# Antibody side chains at a Segatella protein interface

The starting design is an antibody Fv set against a largely helical surface of a nucleotidyltransferase domain-containing protein from Segatella. All structures and binding outcomes here come from computation, not measurement.

Target sequence: MEKKQIIEAMHNRLHEIDPHAKAILFGSRARGTEHEGSDWDVLILLDKPKVTLQDYDKYSYPLRELGWDIDEIINPILFSKKEWEENHYTLFNHNINKEGIAIIKGVTKTTAQQLAYERTTRGRQPHNS

Starting heavy and light chains: VH: QVQLQQSDAELVKPGASVKISCKASGYTFTSYSMHWVKQKPEQGLEWIGYINPGDGDTKYNEKFKGKATLTADKSSSTAYMQLNSLTSEDSAVYFCKMSSQHYWGQGTTLTVSS VL: DIVMTQSQKFMSTSLGNRVSVTCKASQNVLGALAWFQQKPGQSPKTLIYSSSKRQSGVPDRFTGSGSGTDFTLTINNVQSEDLAEYFCQQSLRTQRTFGGGTKLEIK

Predicted starting complex, target first:
């Protein structure tokens, strides 16, 4: 199934950049309500105090390039683990914890399963209006 | 219009080093990786590596680690590839290439001869 | 590494004919497949990207198709200027790899 292979490709690209970064699929592709042409919404959690503009060049761009090459739209959203913890009460944080899918090579877990295994982090709201 | 303008052909002696440049125009230099490719007449195309001009991050084909060094200068929108300890096996045409699939430079011919 | 194989090193055809250049990947590349044309003495030119998307300025007689591991570049109504070598390349992995090339001759 191409969904699993695309998730693995995203994991592999991110792992080459930073093996300690965490990724969570969210949105329609995580809920199973996607249609043809739906975006791949990916939250990237960095093990550092604050996300910088350089982090977007480093982490976001390679995933966008992967999307272009495989004819998919990949939308990375970056938080540090600290910033994610500071946003723990937001609706976005709640929705990802409820419905997100951890992007792990060869295995998928719901975000709830992954966060129950790991300490829940706070973050910031997504880039929506 | 995207353009990748490479430096002129080089004729060098074995053991020397050379630095090939690739000046980019027509797009945001820091938004796309710059790839480098080697072509020998009878051996086809080999991927050397890439540089992310935004943060200077590089990835190399294992065959070219220690041979090639990739750098970029954001202020001039120019990527560079340095080749060290040249031998006749390094004689080839070298291309820079924007992103993984789209635009190629014109090529730089390197001849290593005693 | 993902090995890209173009089993046909040489092909010969006549003007107006249809030819197909094949490329096989050693594993699924998720459509991250490009086709390049290289005329004698020139740098490569991108014809097709993302397996089937035509680069701007490329005539519609060039068509890319296939998925997974098996890909085809089809040239309809072959013209004399199509004398070139054709390469496939995968970009799914950071380690990019190229096919060995297929030289097309026009009688």

Numbering runs sequentially along each chain. The heavy chain lies against target D57, K58, Y61 and W68, while the light chain reaches target Q5, I6, R13, E16, I70 and D71. Both chains meet the acidic target residues E65 and D69. Each design is made from, and compared with, the best so far, called the working design.

## Design 1

With heavy S99G and S100G in CDR-H3, predicted binding is about unchanged. The serines hydrogen-bond to target E65 and D69 respectively, whereas the glycines hardly reach the target. Heavy H35 and H102 take up bonds to the same acids, which may compensate. Neither swap is kept.

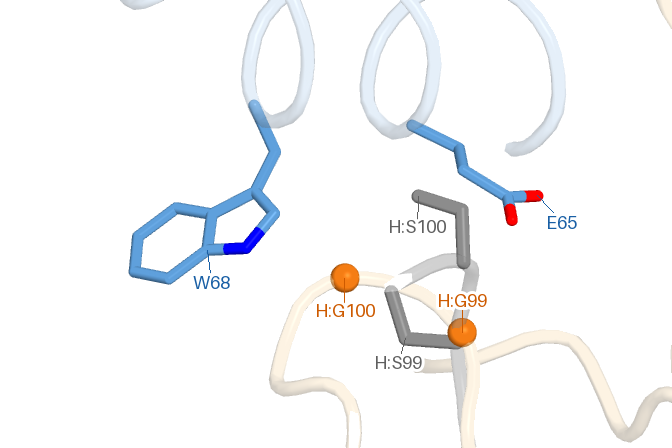
Heavy S99G and S100G near target E65 and W68, with the old binder laid onto the new pose, old side chains gray, new ones orange and target residues blue. Here and below, any dashes link polar atoms that lie close in one sampled model; the description keeps to bonds found in a majority of the models.

## Design 2

Light S91G and L92P, in CDR-L3, give a far poorer predicted binder, with no reliable placement on the target. Both original residues bond to target R13 through their backbones, and light S91 also bonds to target D69. Glycine's flexibility or proline's constrained backbone could disturb this arrangement.

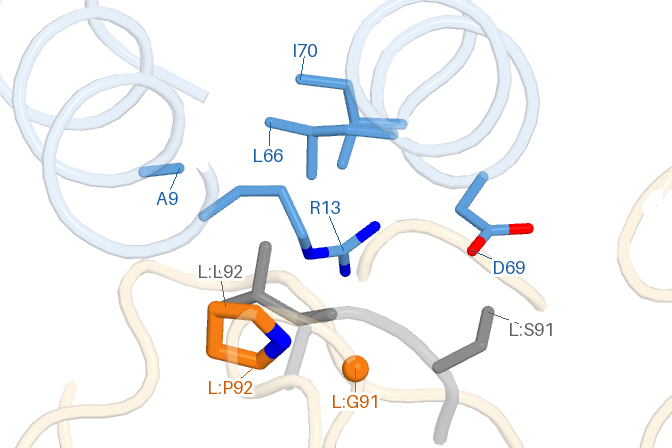
Light S91G and L92P with target A9, R13, L66, D69 and I70.

## Design 3

Pairing heavy S99N with light L30M in CDR-L1 makes a poorer predicted binder. Asparagine gives up the serine's hydrogen bond to target E65. Methionine keeps the leucine's packing on target Q5, I6 and I70 and adds target M1, but light N28 loses its bond to target Q5. The lost bonds may outweigh the added packing.

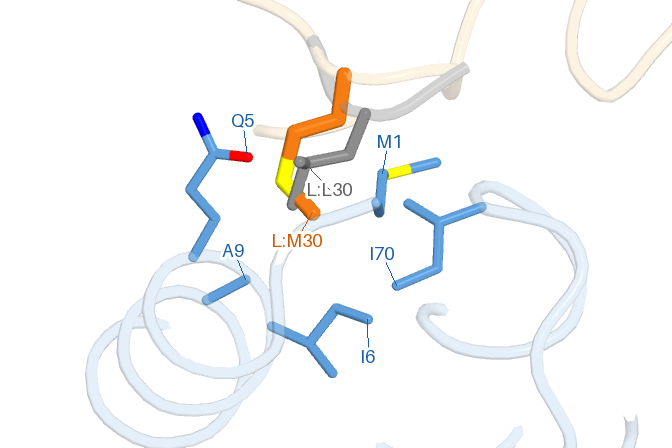
Light L30M with target M1, Q5, I6, A9 and I70.

## Design 4

The single swap heavy S33K, in CDR-H1, yields a poorer predicted binder. Serine only grazes target Y61 and E65, while lysine forms a salt bridge with that glutamate. The contacts do not explain the decline, though fitting a long, charged side chain here may cost more than the bridge returns.

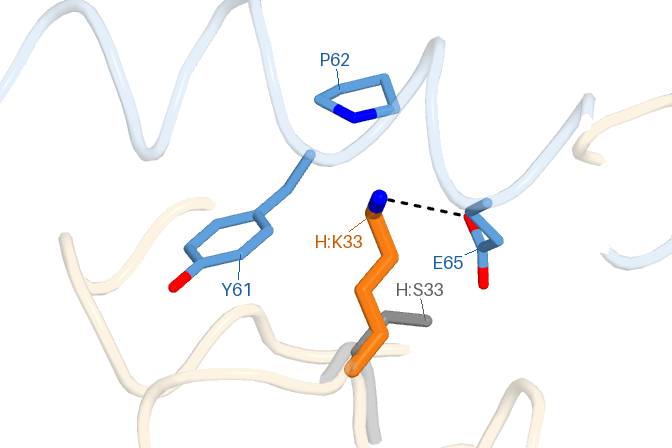
Heavy S33K with target Y61, P62 and E65.

## Design 5

The design carrying heavy S99E and light N28Y in CDR-L1 is a poorer predicted binder. Glutamate loses the hydrogen bond to target E65 and brings a negative charge close to target D69. Tyrosine packs on target Q5, where asparagine made a hydrogen bond. Charge repulsion is a plausible cause, but either swap could contribute.

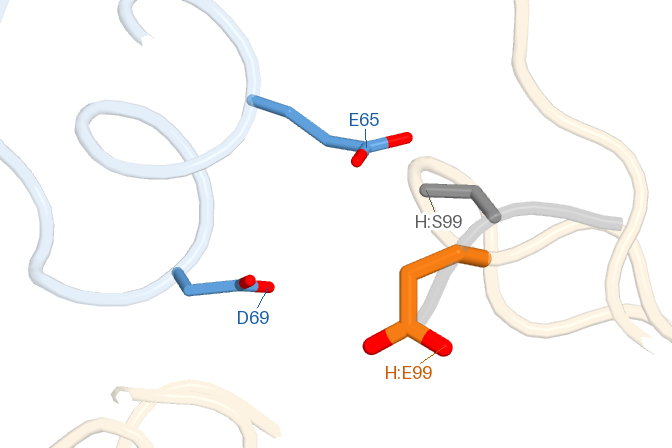
Heavy S99E with target E65 and D69.

## Design 6

Heavy S31T in CDR-H1 and G54A in CDR-H2 leave predicted binding much as it is. Position 31 loses its backbone bond to target Y61, and heavy N52 its bond to target D57. Alanine, closer to the target than glycine, packs on target D57 and bonds through its backbone to target Q54. Gains and losses seem to cancel, and the working design stands.

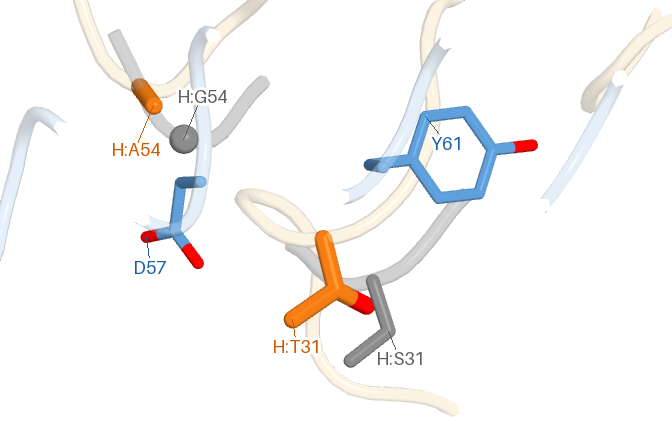
Heavy S31T and G54A with target D57 and Y61.

## Design 7

Heavy S100T alone produces a comparable predicted binder. The hydrogen bond to target D69 goes, and threonine, with its extra methyl group, packs on target E65 and W68. Packing can apparently stand in for the bond, but the swap is not adopted.

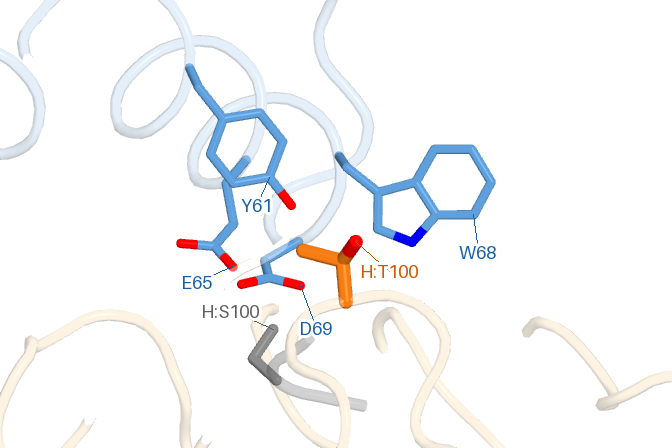
Heavy S100T with target Y61, E65, W68 and D69.

## Design 8

After heavy K59Q in CDR-H2 and light V29L in CDR-L1, the prediction holds level. Glutamine bonds to the backbone of target E16, which lysine only brushes, and light R93 gains a salt bridge to that residue. Leucine, like valine, scarcely meets target I70. The added contacts bring no clear benefit, and both swaps are set aside.

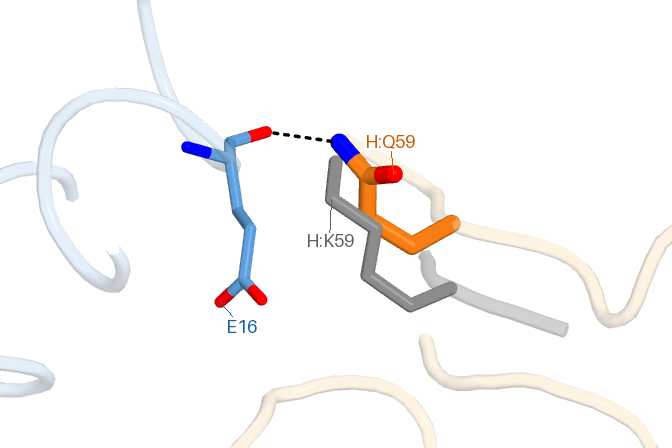
Heavy K59Q with target E16.

## Design 9

On its own, heavy S100G makes a poorer predicted binder. The bond to target D69 disappears, and glycine only skims target W68. Design 7 replaces this bond with packing and Design 1 with a histidine's bond, so the trouble here may be that nothing replaces it.

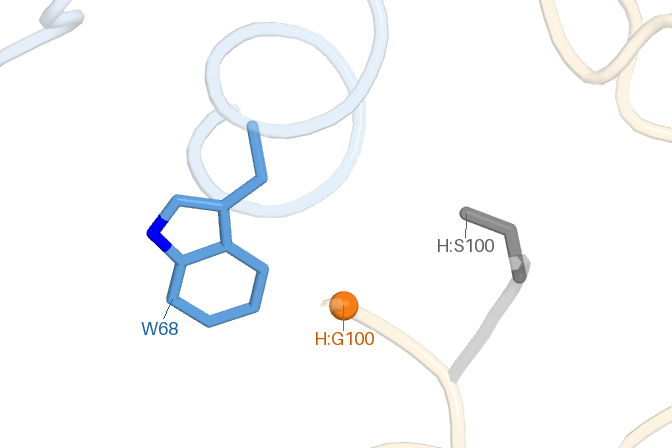
Heavy S100G near target W68, with the old binder laid onto the new pose.

## Design 10

Combining light L30F and L92V gives a far poorer predicted binder, for which no trustworthy complex emerges. Light L30 normally rests on target Q5, I6 and I70, and the backbone of light L92 bonds to target R13. A bulky ring might crowd the first site, or valine's branching might strain the loop at the second.

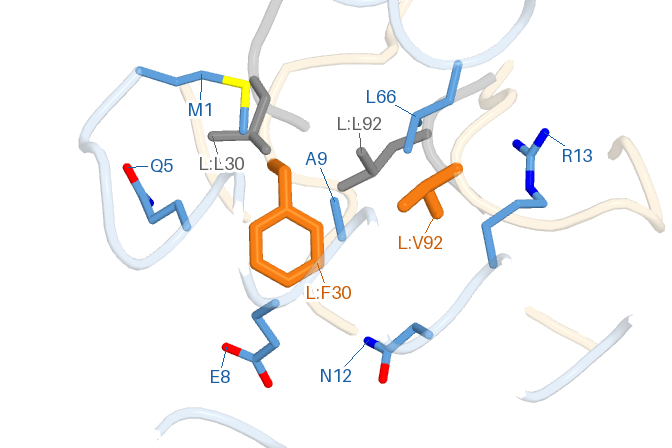
Light L30F and L92V with target M1, Q5, E8, A9, N12, R13 and L66.

## Design 11

With heavy G54S and light S50G in CDR-L2, the Fv is a far poorer predicted binder, and its position becomes uncertain. Heavy G54 makes only glancing contact with target Q54 and D57, and alanine is tolerated there in Design 6. Light S50 bonds to the backbone of target W68 and D69, so losing its hydroxyl is the likelier cause, although untested alone.

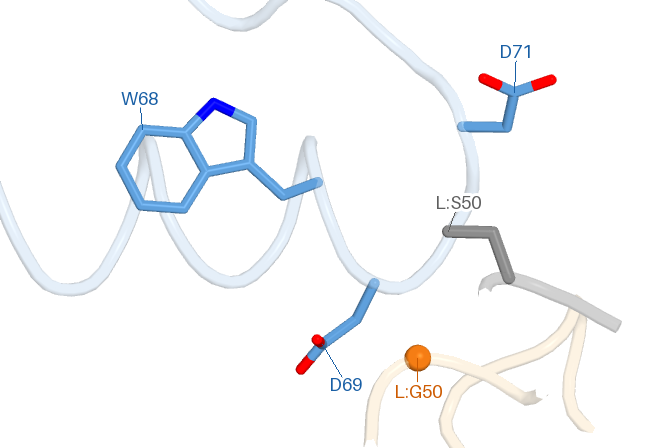
Light S50G with target W68, D69 and D71.

## Design 12

Heavy N52I, in CDR-H2, makes a better predicted binder. Asparagine's hydrogen bond to the backbone of target D57 gives way to isoleucine packing on target Y61. Heavy S33 now also packs on and bonds to that tyrosine. Covering the aromatic ring with a nonpolar side chain appears to be worth more than the lost bond. This becomes the working design.

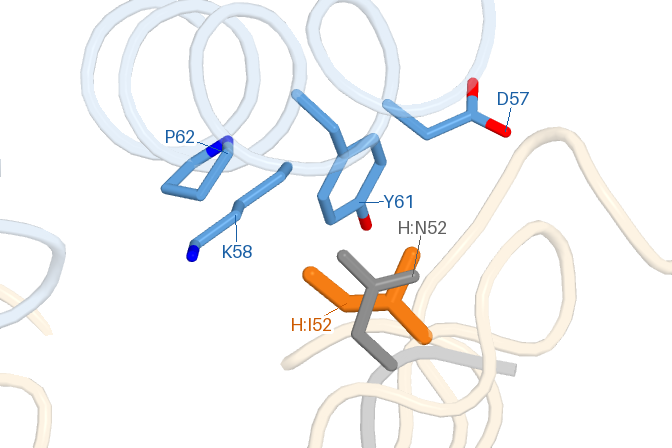
Heavy N52I with target D57, K58, Y61 and P62.

## Design 13

Adding heavy S33A and, in CDR-H2, heavy D57T gives a better predicted binder, and both are carried forward. Alanine loses the serine's side-chain bonds to target Y61 and E65 but keeps the backbone bond and packing on the tyrosine. Threonine, like the aspartate before it, has little contact, yet it removes a negative charge near target D57. That may help, as may the new salt bridge from light R93 to target E16.

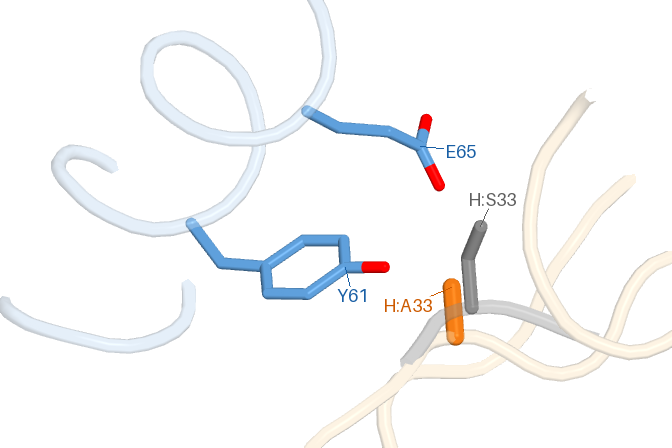
Heavy S33A with target Y61 and E65.

## Design 14

Heavy S99T with S100G is neither a better nor a poorer predicted binder. Position 99 goes from faint contact with target Y61 and E65 to packing on target W68 and D69. Glycine trades the bond to target D69 for a backbone bond with target W68. The Fv shifts, moving heavy A33 from the tyrosine to the tryptophan in a seemingly even exchange. Neither swap is retained.

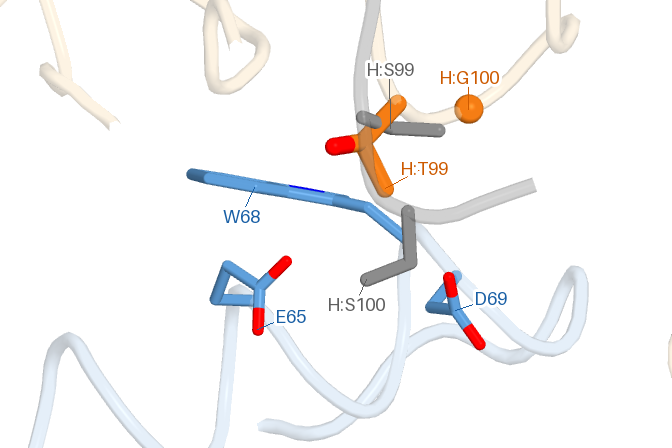
Heavy S99T and S100G near target E65, W68 and D69, with the old binder laid onto the new pose.

## Design 15

Together, heavy D55L in CDR-H2 and light A32V in CDR-L1 make a better predicted binder, and both are kept. Aspartate contacts target Q54 and D57 but sits close to the latter's like charge, whereas leucine packs on target L53 and Q54. Alanine rests on target D69, while valine reaches the nonpolar target M1, L66 and I70. Charge relief and hydrophobic packing probably help, though the swaps' shares cannot be separated.

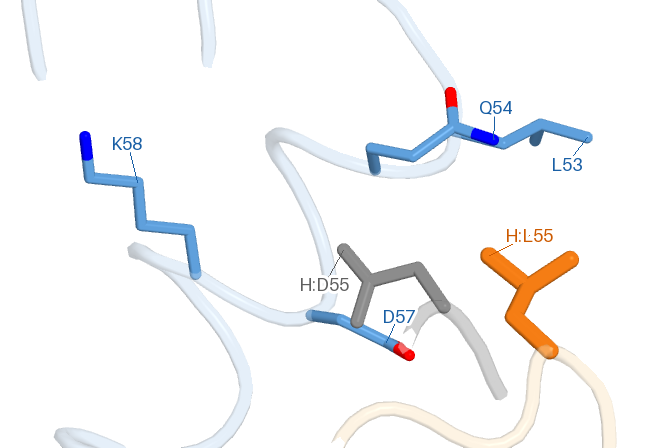
Heavy D55L with target L53, Q54, D57 and K58.

## What the target wants

Design 15 is the overall best and a far better predicted binder than the start, with a confidently modelled interface. It carries heavy S33A, N52I, D55L and D57T, plus light A32V.

Final heavy and light chains: VH: QVQLQQSDAELVKPGASVKISCKASGYTFTSYAMHWVKQKPEQGLEWIGYIIPGLGTTKYNEKFKGKATLTADKSSSTAYMQLNSLTSEDSAVYFCKMSSQHYWGQGTTLTVSS VL: DIVMTQSQKFMSTSLGNRVSVTCKASQNVLGVLAWFQQKPGQSPKTLIYSSSKRQSGVPDRFTGSGSGTDFTLTINNVQSEDLAEYFCQQSLRTQRTFGGGTKLEIK

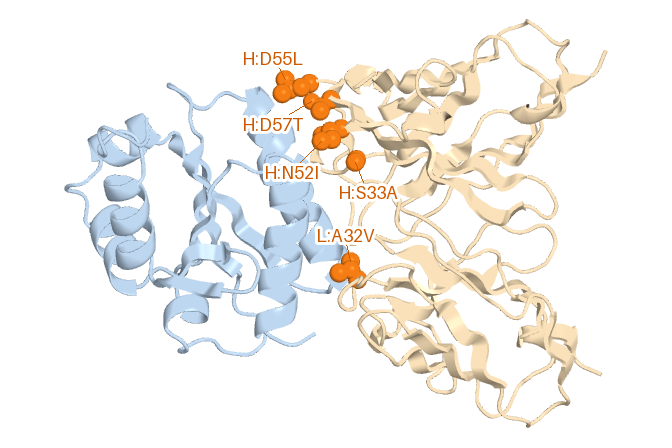
The whole final complex, with the target pale blue, the binder pale orange and side chains that differ from the start as orange spheres.

The predictions favor nonpolar packing around a polar center. The clearest case is isoleucine at heavy 52 against target Y61. Paired swaps support a small residue at heavy 33, uncharged leucine and threonine at heavy 55 and 57, and valine at light 32 against target M1, L66 and I70.

At the center, target E65 and D69 are met by hydrogen bonds from heavy H35 and light S91 and by salt bridges from light R96. Serine suits heavy 99 and 100, with threonine tolerated. Light K53 pairs with target D71, and the backbone of light 91 and 92 holds target R13.

The predictions disfavor lysine at heavy 33, glycine at heavy 100 as a lone swap and, less certainly, acidic side chains facing target D57 or D69. Light L30, S50, S91 and L92 are best preserved, since every design that alters them is a poorer predicted binder, although none of these positions is tested alone.